The binder, a nanobody, covers a patch of a predicted thioesterase from Streptococcus henryi that takes in a strand near the N-terminus, a neighboring helix and the loop that follows it.

Target: MSIFIKHYHTNLEHSAQAMGSGTLQVLSTPSLVAFMENATLSAIEDKISNQETSVGTRMEINHLAASKIGNTIKVVVTEISNNGRQFLFTIEAYDDNKLIGTAKHTRVKVDIDRFLAKVN

Starting nanobody: QVQLQESGGGLVQAGGSLRLSCAASGGKFRNYSIGWFRQAPGKEREFVAASSLGGGSTYYADSVRGRFTISRDNAKNTVYLEMNSLKPEDTAVYYCAAMDSPGKPSTEAKGYDFWGQGTQVTVSS

Backbone model:
């Protein structure tokens, strides 16, 4: 069951070699995580006001298969639960219909100015 | 789905200034990289400037660097292009576009998912 779908074109900047997380020109795990996190950011956009954003607090990922640079990755958010300011996500990622990753992710809705004041 | 609306175009003499605005509805600019493109008659759309997701980094085409400034107002869900020292070759329809993916803003029109309808800027000699 899919709630939200978003597609990501890959280029050399997304490779493990470019990211420094590995030595090969294949899709890096950090880039896949960034795609998955971006999909969850988009999936709850309508629940976030102009003065708010969401921040990630936990990401558990399995990167199950390699992908060539140049391929398009489909990210599917299959489940969203919300309790107060906390959102929990179940995520799958596909390369040409092949499952290449799964994740559980947590985001928290925050007031932007208040959050940034605490960081600075 | 985000919808974009440009405003602020017009006729200006060479050496003059204009500020373009791009307002978003149905989405938050904060969640997108935002680009300005322009298209002169008979030419392809060309990259002008971009602001990364969240507004942390800005990028400019060489032809406008030092003259144009892109900025964001997150409270108003609006992006601006301040254009100074305008030249006749800046005459074009200016488009605001949103890139719905993470990473460095693309300098190619095909990298952008949502587009405004454009605003005309005409710079007279």
């Amino acid at each position: 069951m899919s709630i939200f779908i978003k597609h990501y074109h890959t280029n050399l900047e997304h490779s493990a070699q470019a990211m420094g997380s590995g030595t090969l020109q294949v899709l890096s795990t950090p880039s896949l995580v960034a795609f998955m996190e971006n999909a969850t950011l988009s999936a709850i956009e309508d629940k976030i006001s102009n003065q708010e954003t969401s921040v990630g607090t936990r990401m558990e990922i399995n990167h199950l298969a390699a992908s060539k640079i140049g391929n398009t990755i489909k990210v599917v958010v299959t489940e969203i639960s919300n309790n107060g300011r906390q959102f929990l996500f179940t995520i799958e990622a596909y390369d040409d219909n092949k499952l290449i990753g799964t994740a559980k992710h947590t985001r928290v809705k925050v007031d932007i100015d208040r959050f940034l004041a605490k960081v600075n | 789905q985000v919808q974009l609306q440009e405003s602020g175009g017009g006729l200006v003499q060479a050496g003059g200034s204009l500020r373009l605005s791009c307002a978003a509805s149905g989405g938050k600019f904060r969640n997108y990289s935002i680009g300005w493109f322009r298209q002169a008659p008979g030419k392809e759309r060309e990259f002008v400037a971009a602001s990364s997701l969240g507004g942390g980094s800005t990028y400019y085409a060489d032809s406008v660097r030092g003259r144009f400034t892109i900025s964001r107002d997150n409270a108003k869900n609006t992006v601006y292009l301040e254009m100074n020292s305008l030249k006749p070759e800046d005459t074009a329809v200016y488009y605001c576009a949103a890139m719905d993916s993470p990473g460095k803003p693309s300098t190619e029109a095909k990298g952008y998912d949502f587009w405004g309808q454009g605003t005309q800027v005409t710079v007279s000699s």

Nothing here is measured: every structure and every effect on binding comes from a prediction model. Numbering is sequential along each chain, with no antibody scheme, and substitutions are always in the binder.

At the start, the binder's CDR1 lies against target L41, E45, I112 and the stretch from I48 to E52, while CDR3 meets target K6, Y8, F35 and N38. This design is the first running best.

## Mutant 1: G26Q+S101D

Binder G26 in CDR1 has no steady target contact, and S101 in CDR3 rests against target Y8. Seemingly, this variant's predicted affinity is far lower than that of the running best. The model cannot place it with confidence. Losing a flexible glycine or putting a charge beside an aromatic ring could each be responsible.

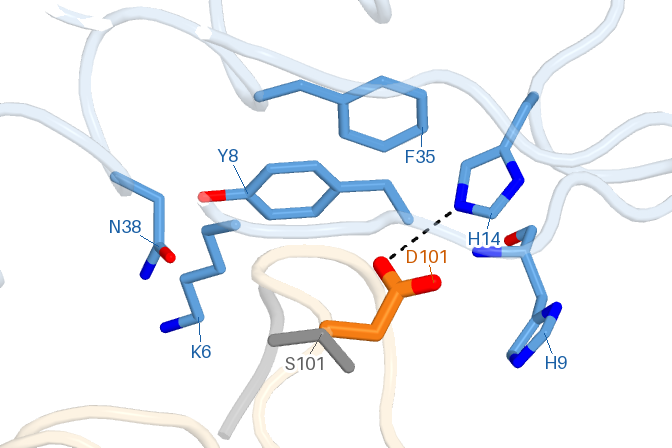
S101D near target K6, Y8 and H9, with the old side chain gray, the new one orange and target residues blue. Each close-up shows one of several predicted models, with close polar atoms joined by dashes; only those that persist from model to model count as bonds in the text.

## Mutant 2: P102L

Binder P102 nestles against target Y8, F35 and N38. The predicted effect of P102L on binding is strongly detrimental, and no reliable pose emerges. Leucine is also hydrophobic, so the likely loss is proline's compact shape or the restraint its ring puts on CDR3.

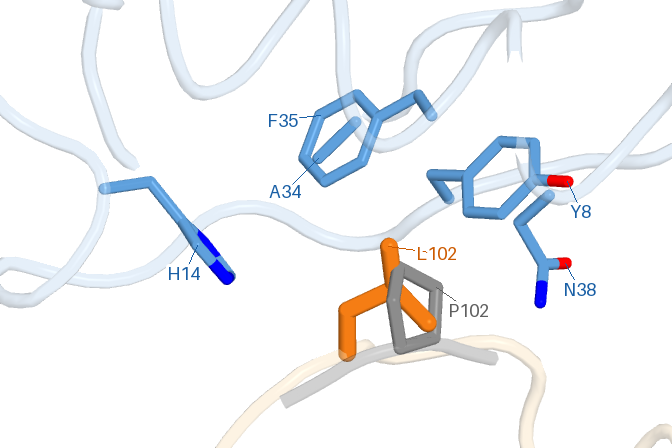
P102L near target Y8, F35 and N38.

## Mutant 3: S101Y+P102L

Both original binder residues touch target Y8, with P102 also reaching F35 and N38. For this variant, the modelled strength of binding shrinks sharply, again without a dependable pose. P102L does that alone, so all we learn about the tyrosine is that it offers no rescue.

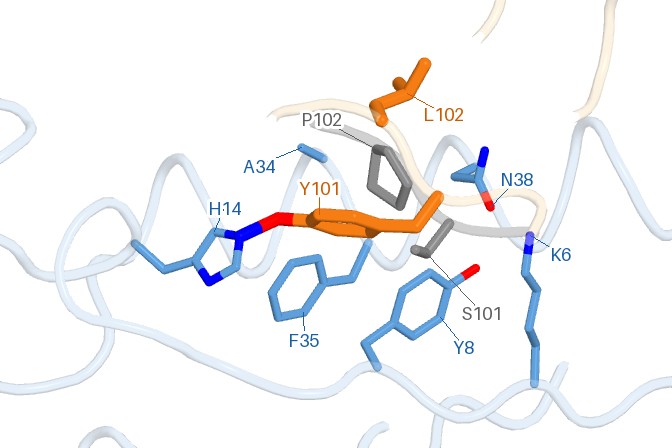
S101Y+P102L near target Y8, F35 and N38.

## Mutant 4: D100G

Binder D100 lies against target K6, forming a salt bridge and a backbone hydrogen bond with it. The variant's affinity is predicted to be lower, and its placement is uncertain. Glycine removes the side chain and frees the backbone at once, and either could unsettle CDR3.

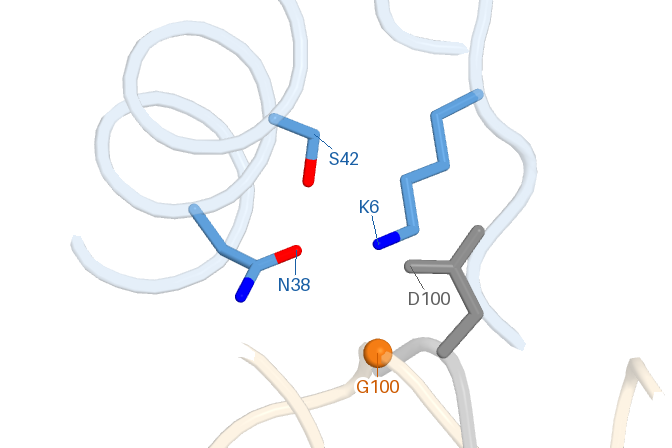
D100G near target K6, N38 and S42.

## Mutant 5: Y32T

Binder Y32 in CDR1 only grazes target E45. The computed effect of Y32T is detrimental, with no convincing pose. So faint a contact hardly explains that; perhaps the ring supports the binder's own loops in a way threonine cannot.

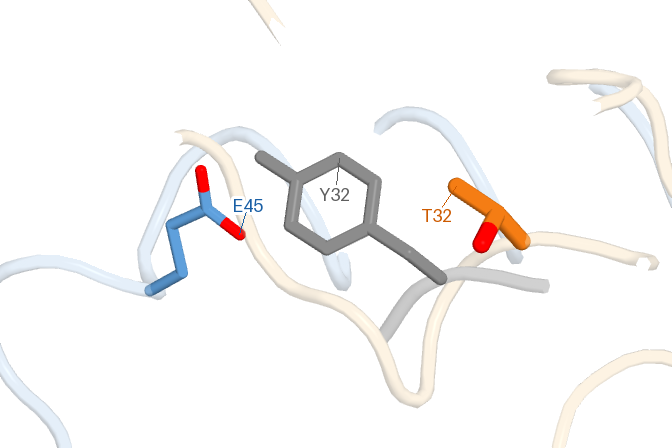
Y32T near target E45.

## Mutant 6: D100S

This substitution also replaces the binder aspartate that pairs with target K6. Predicted binding grows stronger, and D100S becomes the running best.

S100 now rests against target Y8. Binder N31 gains a hydrogen bond to target E45, binder Y32 reaches target K6, and binder S101 bonds to the backbone of target H9. Meanwhile binder R30 lets go of target N50 and I112, and P102 of target N38. The salt bridge is evidently dispensable. A small neutral side chain may let the loops resettle without the looseness of glycine.

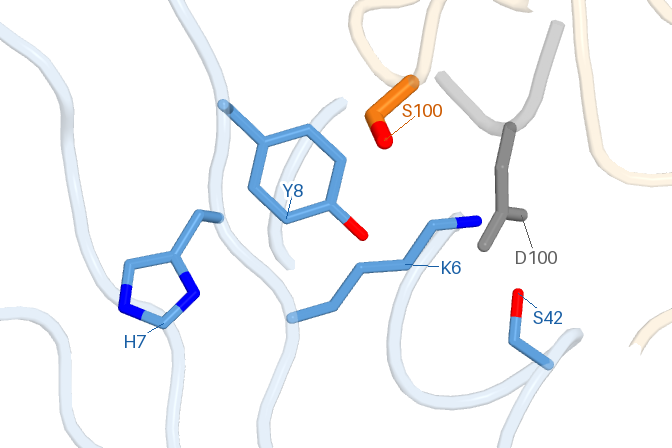
D100S near target K6, H7 and Y8.

## Mutant 7: R30H

Binder R30 hydrogen bonds to the backbone of target E52. Seemingly, the R30H variant has lower predicted affinity than the running best.

H30 just brushes target T53, and the pose shifts. Binder S100 trades target Y8 for hydrogen bonds to K6 and N38, while binder N31 loses its bond to target E45. In this pose, histidine may be too short to stand in for arginine.

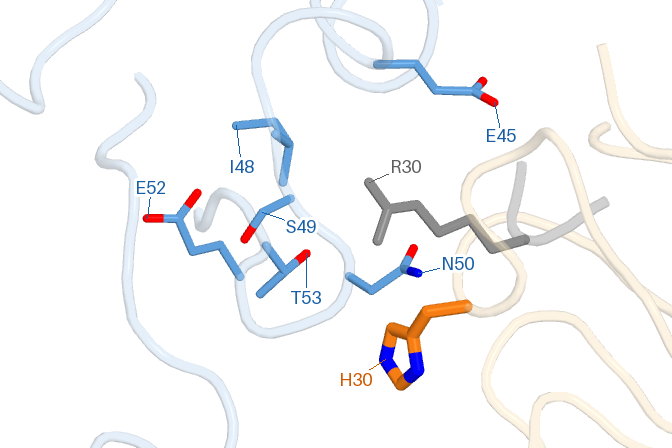
R30H near target N50, E52 and T53.

## Mutant 8: G103D

Binder G103 in CDR3 makes no lasting target contact. The modelled effect of G103D is about neutral, so the running best remains D100S alone.

D103 hydrogen bonds to target H14, a natural partner for a carboxylate. As the pose shifts, binder A75, S100 and P102 pick up target N50, K6 and N38, respectively. However, binder Y32, S100 and S101 lose their contacts with target K6, Y8 and H9. Gains and losses plausibly cancel.

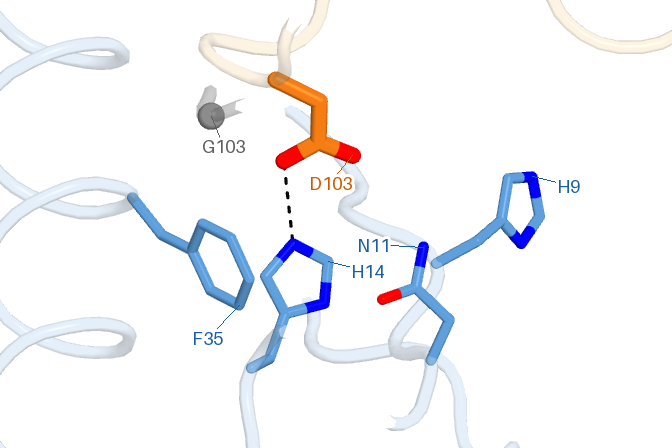
G103D near target H9, N11 and H14.

## Mutant 9: R30H+G103D

Here the last two substitutions are combined, replacing the binder arginine that bonds to target E52 and the glycine with no steady partner. The predicted strength of binding grows, and both join D100S in the running best.

D103 again bonds to target H14, with similar contact changes along CDR3. This time H30 lies against target I112, and binder K28 adds contact with target S49. Neither substitution helps alone, so the gain belongs to the pair. The shift that comes with D103 may bring histidine to a spot that suits it.

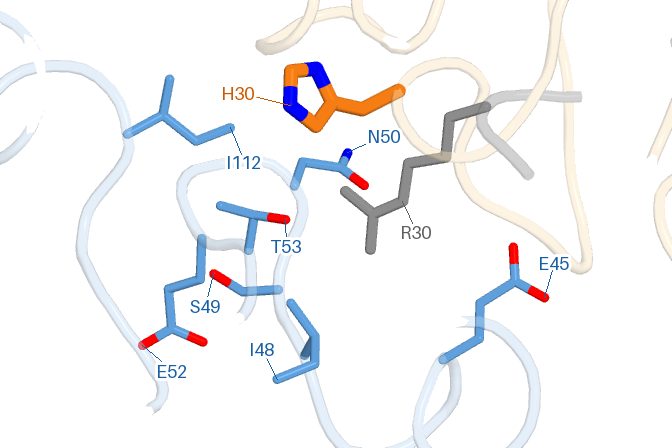
R30H near target N50, E52 and I112.

## Mutant 10: K28G+S101Q

Binder K28 lies along target E45, I48 and S49, with a backbone hydrogen bond to E45, while binder S101 now has no steady partner. This variant's computed affinity is far lower than that of the running best.

The pose moves, and G28 keeps only a trace of contact with target E45. Q101 touches target Y8 and H9 and bonds to the H9 backbone. Losing the lysine's broad contact is a likely cause, though the glutamine may share the blame.

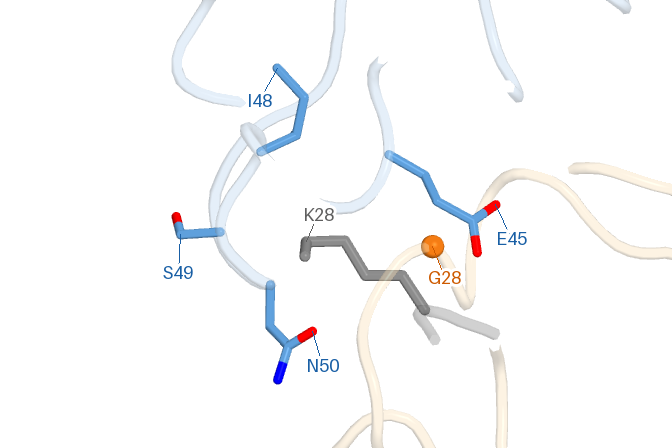
K28G near target E45, I48 and S49.

## Mutant 11: Y32H+L53V

Binder Y32 now hydrogen bonds to target E45, and binder L53 in CDR2 skims target N38. The predicted effect of the pair is detrimental.

H32 hardly reaches E45, and V53 has no steady contact. Losing the tyrosine's bond to the glutamate would fit, and threonine also fares worse here, but the valine's share cannot be separated.

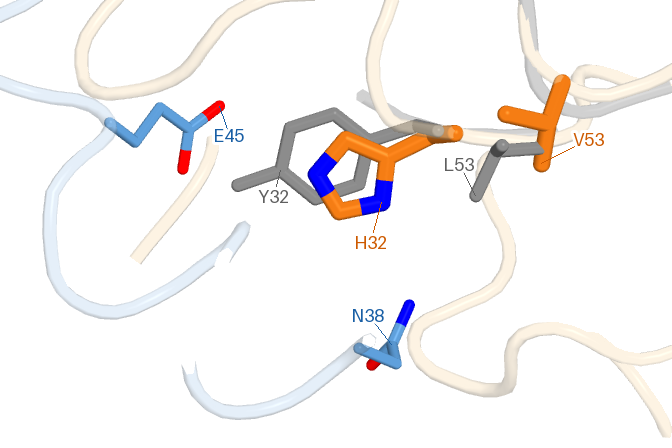
Y32H+L53V near target N38 and E45.

## Mutant 12: F29S

Binder F29 in CDR1 has no consistent contact with the target. For F29S, the modelled strength of binding grows greatly, and it is carried into the running best.

Serine makes no steady contact either, but neighboring H30 gains contact with target N50 and a hydrogen bond to the backbone of target E52. The effect looks indirect: removing a bulky ring may let CDR1 settle more closely against this target loop.

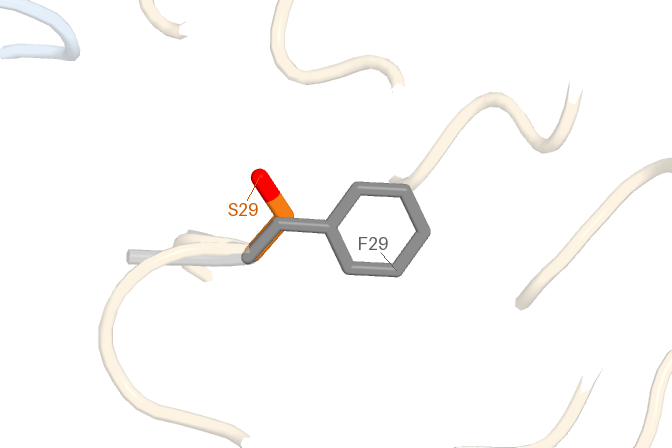
F29S, with no target residue close enough to be drawn.

## Mutant 13: H30R

Binder H30 sits against target N50 and I112 and bonds to the E52 backbone. With arginine restored, predicted affinity is lower than that of the running best.

R30 keeps I112 and bonds to the backbones of target S49, N50 and E52, yet binder K28 and N77 both lose touch with N50. The extra hydrogen bonds may come at the cost of the neighbors' fit. Which residue suits position 30 seems to depend on the rest of the binder.

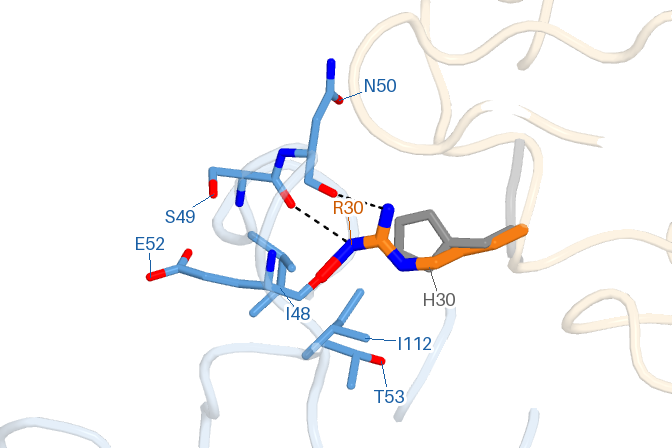
H30R near target S49, N50, E52 and I112.

## Mutant 14: K28W

Binder K28 now runs along target E45, I48, S49 and N50, with backbone-mediated hydrogen bonds to E45 and I48. The computed effect of K28W is strongly detrimental.

Tryptophan keeps those bonds and touches S49 and N50, but no longer packs against E45 or I48. Binder N77 loses target N50, although P102 gains target A34 and F35. A rigid ring probably cannot follow this surface as lysine does, and it gives up a positive charge near the glutamate.

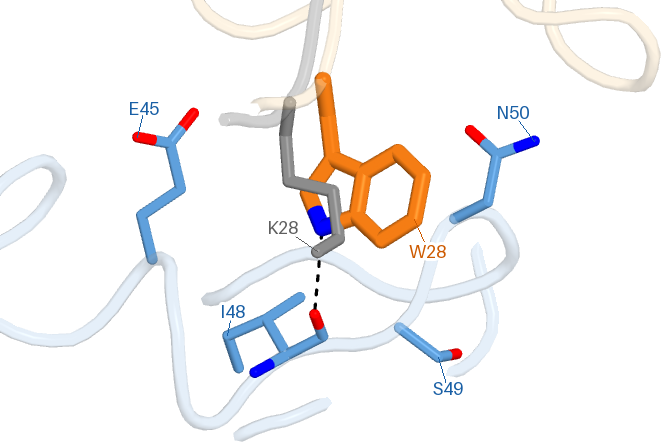
K28W near target E45, I48, S49 and N50.

## Mutant 15: P102M

Binder P102 currently contacts target Y8 and N38. For P102M, the predicted strength of binding shrinks.

Methionine keeps both and adds target A34 and F35, so the contacts do not explain the drop. Together with the leucine result, this suggests that proline matters for shaping the loop.

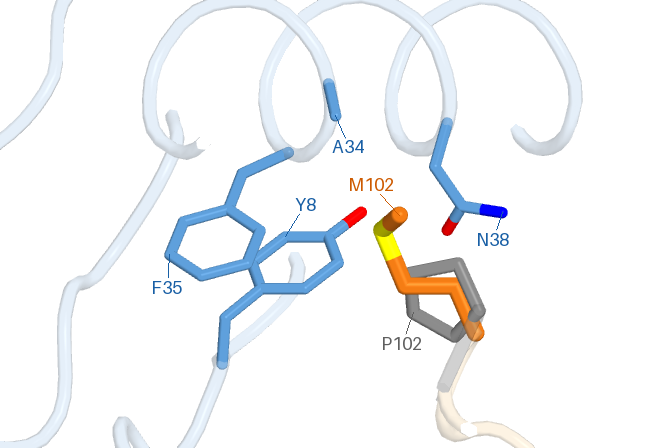
P102M near target Y8, A34, F35 and N38.

## Mutant 16: K28N

The binder lysine spanning target E45 and I48 to N50 is exchanged for a short amide. Seemingly, the K28N variant's modelled affinity is lower than that of the running best.

Asparagine preserves the hydrogen bonds to E45 and I48 but none of the packing. Those bonds apparently are not enough without lysine's length, and perhaps its charge.

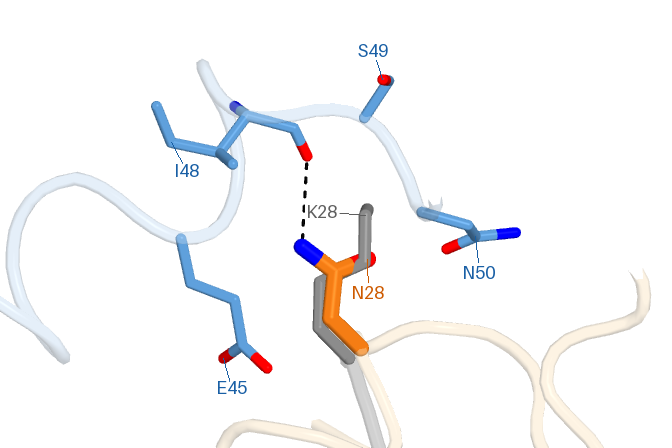
K28N near target E45, I48, S49 and N50.

## What this target wants

The overall best is mutant 12, carrying F29S+R30H+D100S+G103D. It is predicted to bind far better than the start, with a confidently modelled interface.

Final nanobody: QVQLQESGGGLVQAGGSLRLSCAASGGKSHNYSIGWFRQAPGKEREFVAASSLGGGSTYYADSVRGRFTISRDNAKNTVYLEMNSLKPEDTAVYYCAAMSSPDKPSTEAKGYDFWGQGTQVTVSS

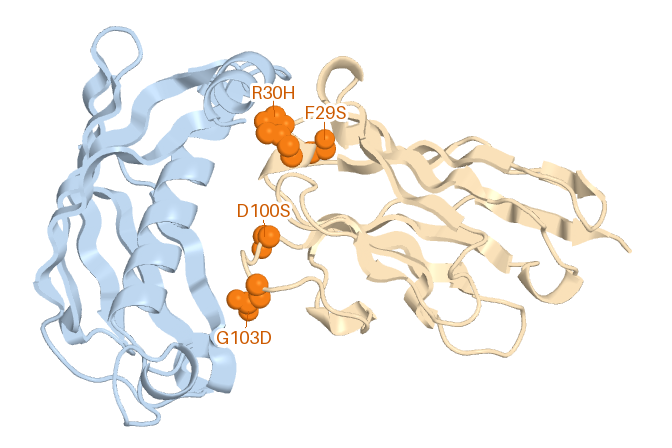
The final complex, with the target pale blue, the binder pale orange and side chains that differ from the start as orange spheres.

In CDR1, the predictions favor a long, flexible lysine at 28 lying across target E45 and I48 to N50, and a small serine behind the interface at 29. Binder N31 and Y32 both hydrogen bond to target E45, with N31 also touching L41. Histidine at 30 fits against target N50, E52 and I112, but is favored only in designs that also carry D103. Framework A75 and N77, never varied, add contact with target N50.

In CDR3, they favor a small neutral serine at 100 by target K6, proline at 102 against target Y8 and N38, and, paired with H30, aspartate at 103 facing target H14.

The predictions argue against shortening or bulking up residue 28, putting a smaller residue at 32, using glycine at 100, or swapping proline 102 for a larger hydrophobic side chain. Extra contacts alone are a poor guide here, since both H30R and P102M add some and still weaken predicted binding.